Designing a minibinder against glucose-inhibited division protein B

The target is glucose-inhibited division protein B from Hujiaoplasma nucleasis.

Target sequence: MEFLNRLINLLDVNIHLIHGRAEELGIFNEFDIIMARAVAKLNILVEMALPMLKINGYFVAFKSIHYQEELDQAKHAIELLGGKVEKIINYTLTEDLQHVYILIRKIKHSPKIYPRSFAKIKKSPL

Starting binder: MMLAVLANGNFDNYEVKAIQMVEVDEEELTEEEEEEIYEELLRELEELYAEFLRVMRYMKRNGIIR

Structure prediction before any mutation:
Amino acid sequence: MEFLNRLINLLDVNIHLIHGRAEELGIFNEFDIIMARAVAKLNILVEMALPMLKINGYFVAFKSIHYQEELDQAKHAIELLGGKVEKIINYTLTEDLQHVYILIRKIKHSPKIYPRSFAKIKKSPL
Amino acid sequence: MMLAVLANGNFDNYEVKAIQMVEVDEEELTEEEEEEIYEELLRELEELYAEFLRVMRYMKRNGIIR
């Protein structure tokens, strides 16, 4: 596997693109806001994202309007990793294009053992 | 695979990064295949960044961030 670390000019904003495995990134308590899109359950996403947030930072998940079961399944992971669901924003562009943003604030530090390796996260989600 | 936009700073002066997290053990690709994957990644990142800006505006308007 190869890390791609590129500078991207997008809408006159320079964006550093980092390509890599979660356990190799070494990012902790660094960001104020993280927004993610992934084909993964919320409990998996929060284990990858919450350790990278500063206290009082926000993780924003993009989910369907049928998010509730997934959110319920993630409650333990969110709490364990130091997060709290602050707000759920319903967004409707058209009748057929509805989704939510789930805003999770980091209110305490994540235990140092997280994130686990990605293989463990996928095989045994919190 | 997870694509994320990460930001640090205040609303008026965010420094923004993007991370593509991969599962591991991607096969080696030709130069042409890598370029196709990169172009699709750029499209996905543009969409995600637009959503990011929308959420940031909402959060500022509603007093969630400064």
């Amino acid at each position: 596997m190869e890390f791609l670390n590129r500078l991207i000019n997008l809408l006159d904003v320079n964006i550093h693109l980092i390509h890599g495995r979660a356990e190799e990134l070494g990012i902790f308590n660094e960001f104020d806001i993280i927004m993610a899109r992934a084909v993964a359950k919320l409990n998996i996403l929060v284990e990858m994202a919450l350790p990278m947030l500063k206290i009082n930072g926000y993780f924003v998940a993009f989910k369907s309007i049928h998010y509730q079961e997934e959110l319920d399944q993630a409650k333990h992971a969110i709490e364990l990793l130091g997060g709290k669901v602050e707000k759920i924003i319903n967004y409707t562009l058209t009748e057929d294009l509805q989704h939510v943003y789930i805003l999770i604030r980091k209110i305490k530090h994540s235990p140092k053992i997280y994130p686990r390796s990605f293989a463990k996260i996928k095989k045994s989600p919190l | 695979m997870m694509l994320a936009v990460l930001a640090n700073g205040n609303f008026d002066n965010y420094e923004v990064k993007a991370i593509q997290m991969v599962e591991v053990d991607e096969e080696e690709l030709t130069e042409e295949e890598e370029e196709e994957i990169y172009e699709e990644l750029l499209r996905e990142l543009e969409e995600l960044y637009a959503e990011f800006l929308r959420v940031m505006r909402y959060m500022k308007r509603n007093g969630i961030i400064r």

All structures and outcomes here are computed predictions, and none has been confirmed by experiment.

The binder's helix residue Tyr49 rests against target Leu10, Leu11, Val13 and Ile15. Does Tyr49→Phe hurt or help predicted binding? It hurts greatly and is dropped. The ring trades target Leu10 for Leu7, and several distant contacts change, suggesting that the hydroxyl helps position the helix.

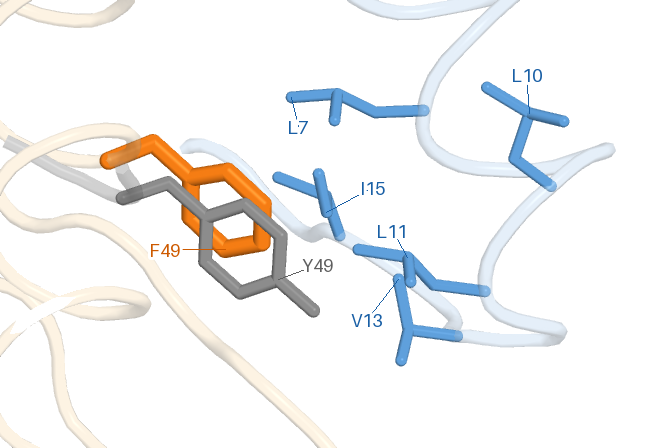
Tyr49→Phe, with the old side chain gray, the new one orange, and target Leu7, Leu10, Leu11, Val13 and Ile15 blue. Dashes in these pictures mark polar contacts in a single prediction; the text follows the consensus of the predictions, so the two can differ.

Val55, also in the binder's helix, touches target Met35, Val60 and Tyr101. Is Val55→Ile predicted to be helpful, harmful or neutral? Neutral, so valine stays. Isoleucine meets target Tyr101 and Leu103, apparently exchanging one hydrophobic fit for another.

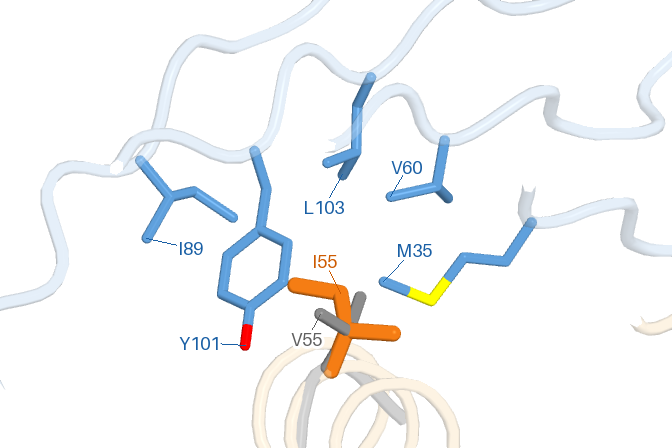
Val55→Ile beside target Met35, Val60, Tyr101 and Leu103.

Met21, on the binder's second strand, nestles among target Ala22, Leu25, Met48 and Met52. Does Met21→Glu undermine the modelled interface? No, the mutant keeps pace, though it is not adopted. A salt bridge to target Arg21 may offset the lost hydrophobic packing.

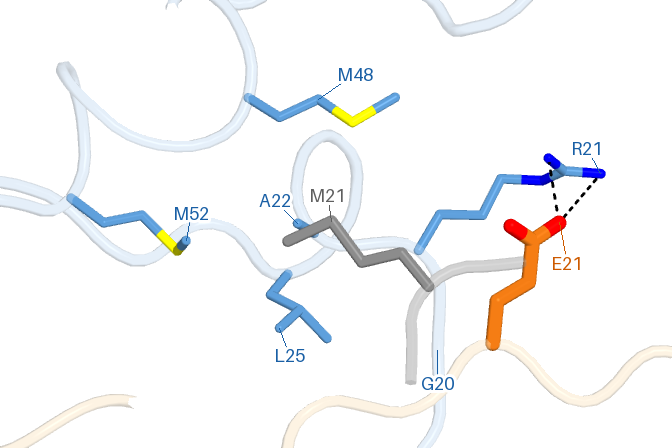
Met21→Glu with target Arg21, Ala22, Leu25, Met48 and Met52.

Leu3, on the binder's first strand, pairs through its backbone with target Arg37. Is the Leu3→Asp mutant predicted to bind worse than the best design so far? Yes, far worse, and it is discarded. No reliable binding arrangement emerges, perhaps because aspartate is a poor strand former.

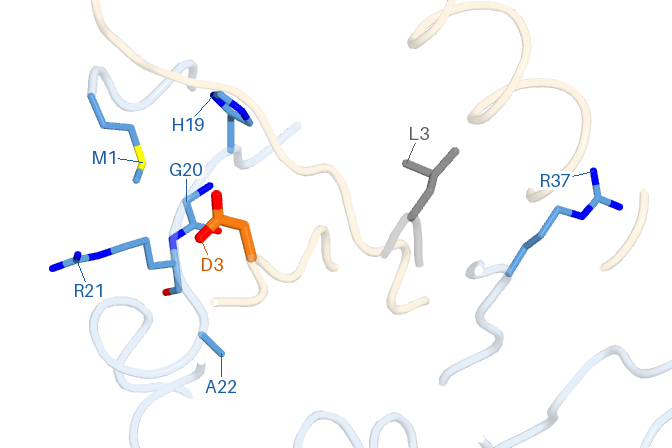
Leu3→Asp laid onto the earlier pose, near target Arg21 and Arg37.

The binder's second-strand Gln20 makes backbone hydrogen bonds to target Ile18 and Gly20 and leans on His19. Does Gln20→Met reduce the predicted hold? Yes, sharply, so glutamine stays. The binder shifts, those bonds vanish, and methionine only grazes target Met35. A polar side chain beside the histidine may help align the strands.

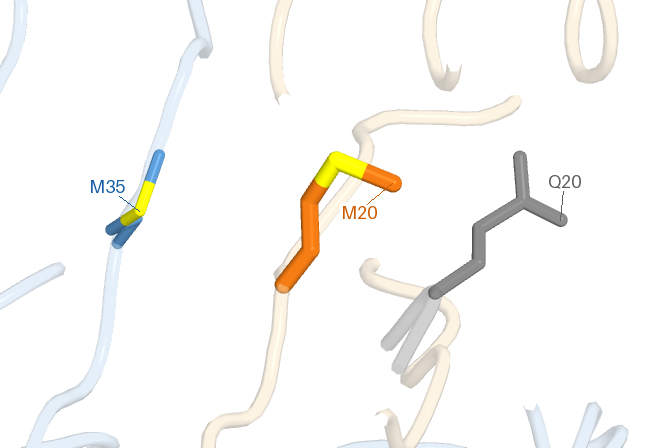
Gln20→Met near target Met35, with the old binder laid onto the new pose.

In a binder loop, Glu23 touches target Phe118 and forms a salt bridge with Lys122. Does Glu23→Asp hurt or help predicted binding? Neither, and glutamate remains. Aspartate keeps both contacts, so the shorter reach seems sufficient.

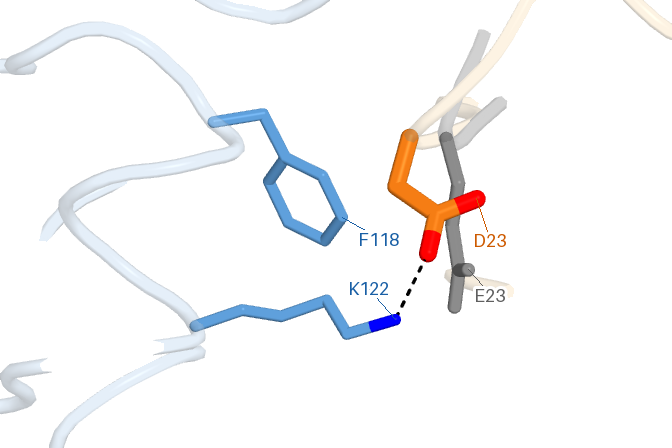
Glu23→Asp with target Phe118 and Lys122.

The binder's helix residue Met56 lies against target Ile33. How does Met56→Tyr rate in the prediction: helpful, harmful or neutral? Very harmful, and it is dropped. Tyrosine hardly contacts Ile33, and binder Met21 loses some packing. A rigid ring probably fits less well here than a flexible chain.

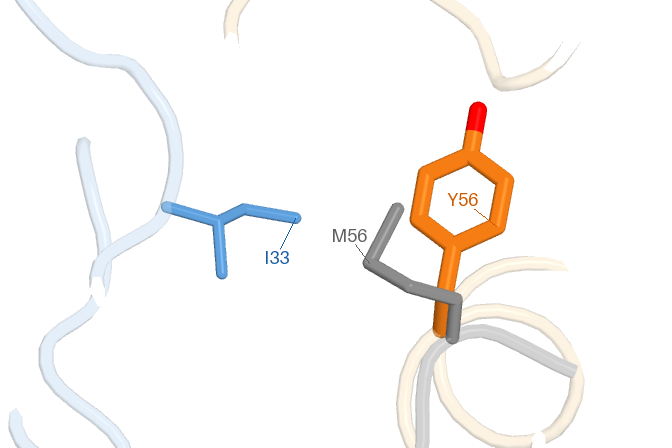
Met56→Tyr beside target Ile33.

Asn8, ending the binder's first strand, hydrogen-bonds to target Lys54. Does Asn8→Leu undermine what the best design so far does well? Yes, predicted binding suffers badly, and the edit is rejected. The binder cannot be placed with confidence. Leucine's nonpolar side chain may be ill suited to this charged neighborhood.

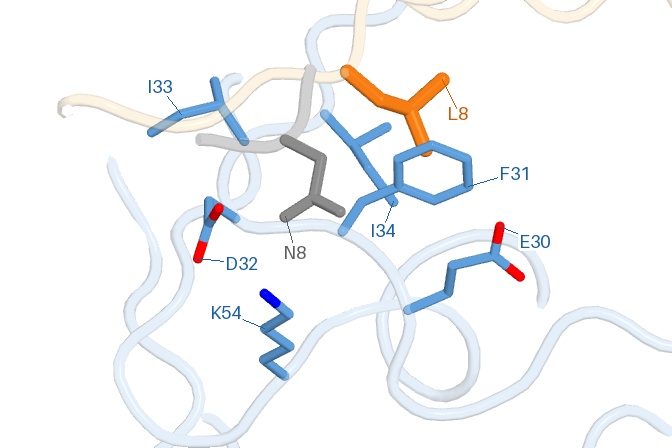
Asn8→Leu laid onto the earlier pose, near target Glu30, Asp32 and Lys54.

The binder's loop residue Glu23 still contacts target Phe118 and Lys122. Is the charge-reversed Glu23→Arg mutant expected to bind worse? No, the two are comparable, and glutamate stays. Arginine leaves both partners and merely brushes target Arg21, suggesting that the salt bridge is dispensable.

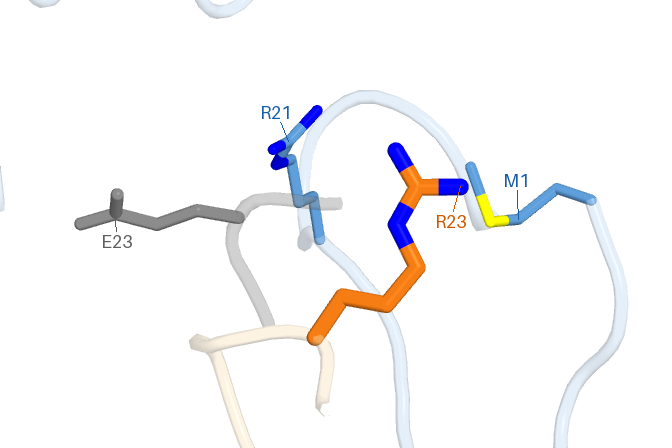
Glu23→Arg near target Met1 and Arg21, with the old binder laid onto the new pose.

Met1, at the binder's tip, skims target Ala38 and Val39. Does Met1→Ser loosen the modelled hold? No, it is essentially unaffected, and the edit is not kept. Serine also just skims Ala38, so this side chain probably contributes little.

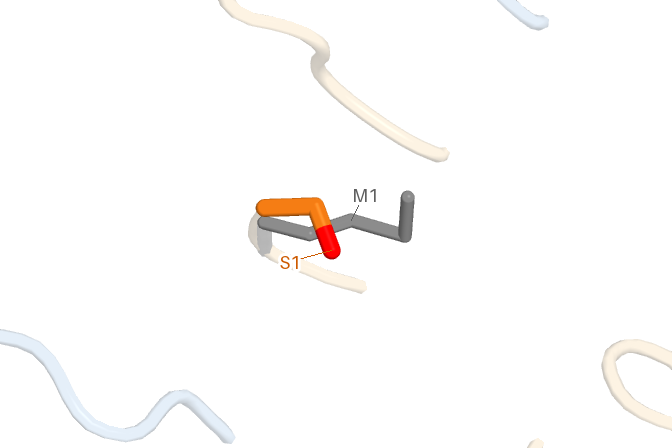
Met1→Ser, with no target residue close enough to draw.

Lys17, on the binder's second strand, forms a salt bridge with target Glu30 and touches Phe31. Does Lys17→Tyr hurt or help computed binding? Neither, so lysine remains. The ring lies against target His16, Ile18 and Phe31, plausibly compensating for the lost charge pair.

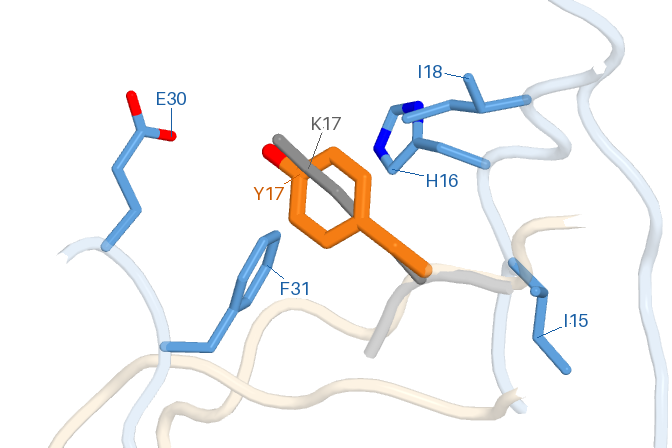
Lys17→Tyr with target His16, Ile18, Glu30 and Phe31.

The binder's helix residue Tyr38 leans on target Arg6. Is Tyr38→Phe helpful, harmful or neutral for predicted binding? Severely harmful, and it is discarded. Phenylalanine keeps Arg6 and adds target Phe3, so local contacts do not explain the drop. Farther away, binder Met21 loses some packing and binder Val22 loses its backbone bond to target Gly20.

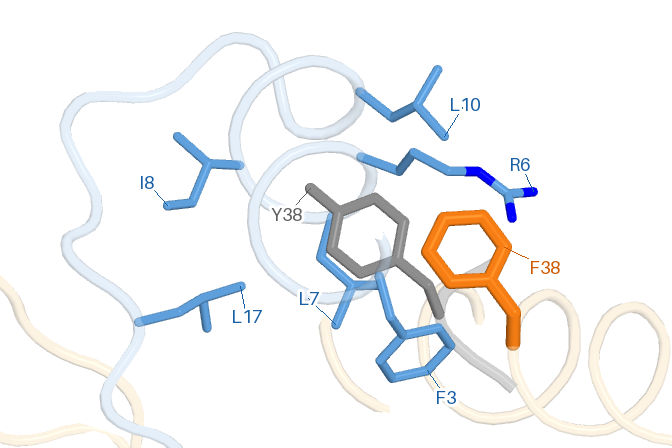
Tyr38→Phe near target Phe3, Arg6 and Ile8.

Leu6, on the binder's first strand, sits against target Phe31, Ile34 and Met52. Does Leu6→Ala undermine the predicted binding of the best design so far? No, it builds on it, and the edit is carried forward. Alanine only lightly contacts target Glu30, Phe31 and Asp32, while binder Leu3 switches its backbone pairing from target Arg37 to Met35. Less bulk may let the strand settle more easily.

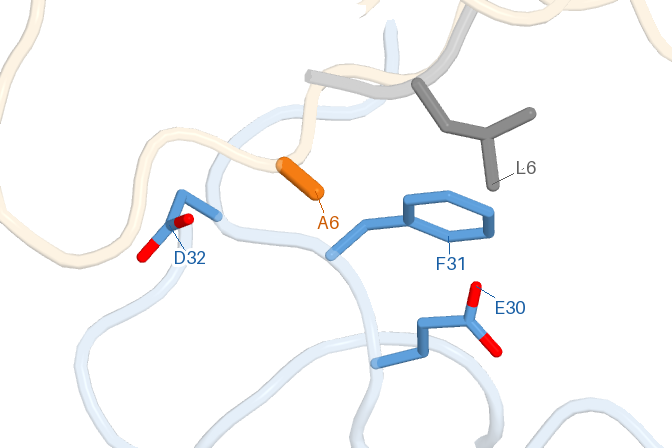
Leu6→Ala near target Glu30, Phe31 and Asp32, with the old binder laid onto the new pose.

With Ala6 in place, the binder's helix residue Val55 still touches target Met35, Val60 and Tyr101. Is the Val55→Ile mutant predicted to bind worse in this setting? No, they are comparable, and valine stays. Isoleucine retains only Tyr101, while a salt bridge between binder Glu47 and target Arg37 may make up the difference.

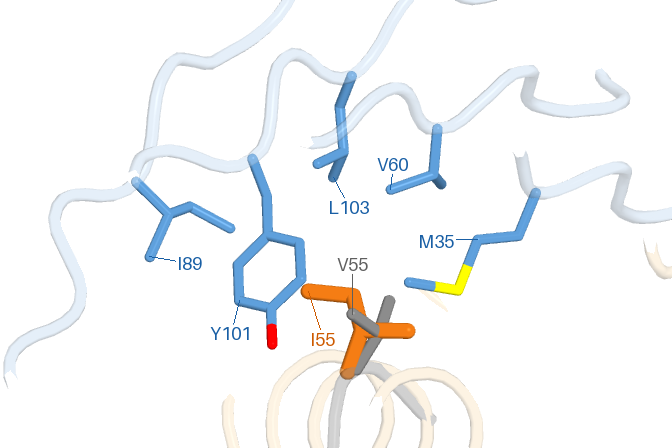
Val55→Ile among target Met35, Val60, Ile89, Tyr101 and Leu103.

The binder's first-strand Asn8 now hydrogen-bonds to target Lys54 and, through its backbone, to Asp32. Does Asn8→Arg reduce the predicted hold? No, the hold becomes firmer, and Arg8 joins Ala6. Arginine sits near the like charge of Lys54, which does not explain the gain. The benefit may come from strand pairing, as binder Leu3 and Val5 regain backbone bonds to target Arg37 and Met35. Unlike leucine, arginine also keeps the position polar.

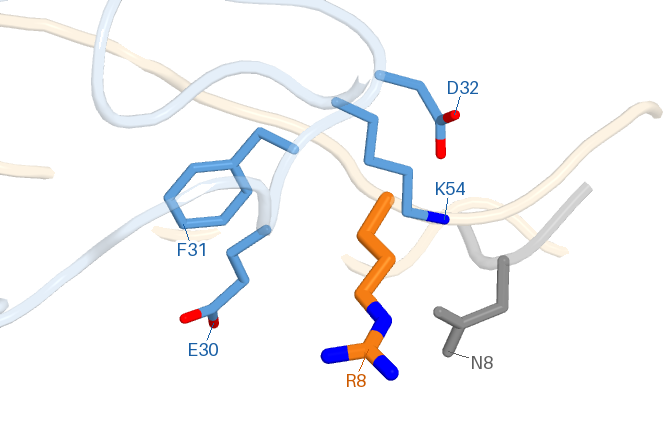
Asn8→Arg near target Glu30, Asp32 and Lys54, with the old binder laid onto the new pose.

The binder's Tyr58, late in its helix, rests on target Ile89. Does Tyr58→Pro hurt or help predicted binding? It hurts and is dropped. Proline makes no lasting target contact and, lacking a backbone amide hydrogen, probably disturbs the helix.

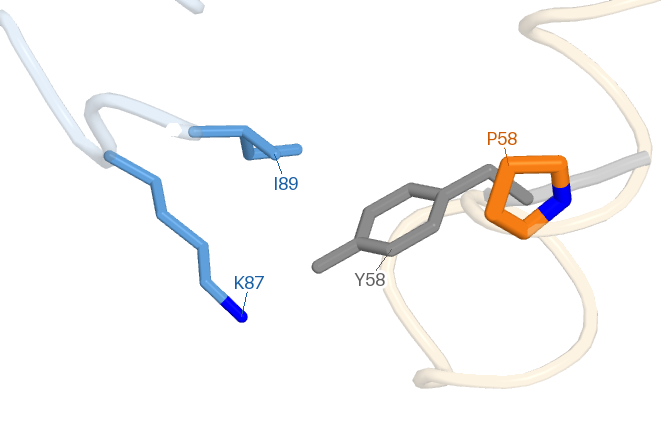
Tyr58→Pro beside target Lys87 and Ile89.

Leu41, in the binder's helix, only grazes target Leu17. Would Leu41→Phe rate as helpful, harmful or neutral? Harmful in the prediction, so leucine stays. The ring reaches target Phe3 and Leu17, but binder Leu42 loses target Ile8 and binder Glu46 loses its hydrogen bond to target Leu11. The added bulk may displace these neighbors.

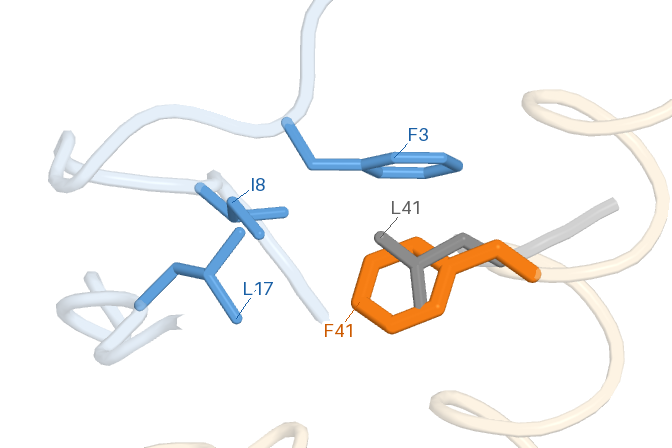
Leu41→Phe with target Phe3, Ile8 and Leu17.

The binder's helix residue Tyr49 now covers target Leu10, Leu11 and Ile15. Does Tyr49→Lys undermine the modelled interface? Yes, severely, and it is rejected. Lysine keeps only Ile15, and its charge likely suits this hydrophobic patch poorly. Since phenylalanine also fares badly, both ring and hydroxyl appear to matter.

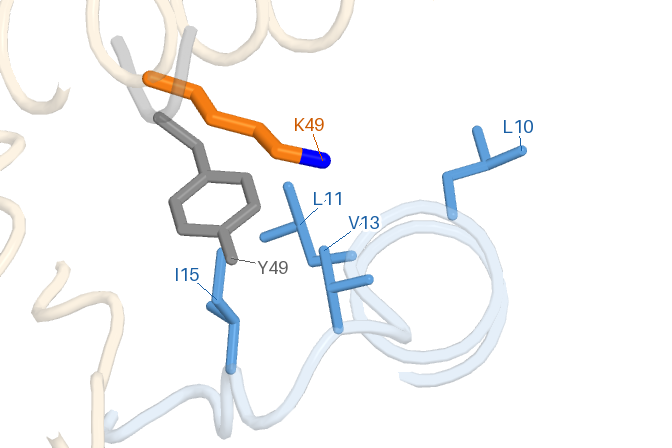
Tyr49→Lys with target Leu10, Leu11, Val13 and Ile15.

The best design overall carries Leu6→Ala and Asn8→Arg and is predicted to bind far better than the start, with a confidently modelled interface.

Its sequence: MMLAVAARGNFDNYEVKAIQMVEVDEEELTEEEEEEIYEELLRELEELYAEFLRVMRYMKRNGIIR

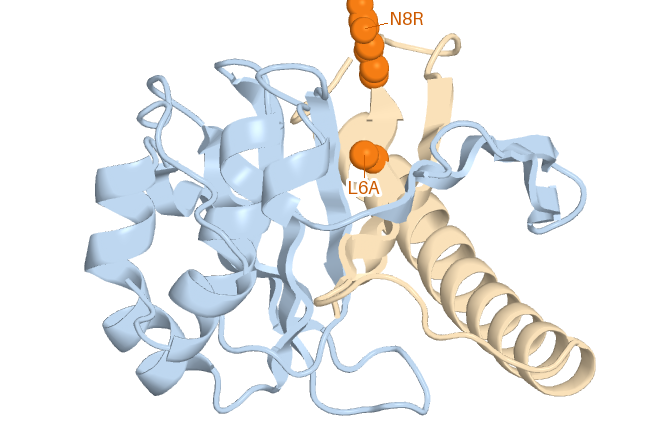
The final complex, with the target pale blue, the binder pale orange, and the binder's Ala6 and Arg8 side chains as orange spheres.

The predictions favor a binder that pairs two strands with the target's backbone, the first along target Asp32 to Arg37 and the second along His16 to Gly20. On those binder strands they favor leucine over aspartate at position 3, a small alanine at 6, a polar residue at 8, with arginine the best tried, and glutamine over methionine at 20.

The binder's helix covers hydrophobic target residues including Leu10, Ile15, Ile33 and Met35. Here the predictions favor tyrosine at binder positions 38, 49 and 58, leucine at 41, valine or isoleucine at 55, and flexible methionine at 56. Binder positions 1, 17, 21 and 23 tolerate the substitutions tried, even when a salt bridge is lost. The modelled results argue against removing the hydroxyl at 38 or 49, introducing rings at 41 or 56, and placing leucine at 8, lysine at 49 or proline at 58.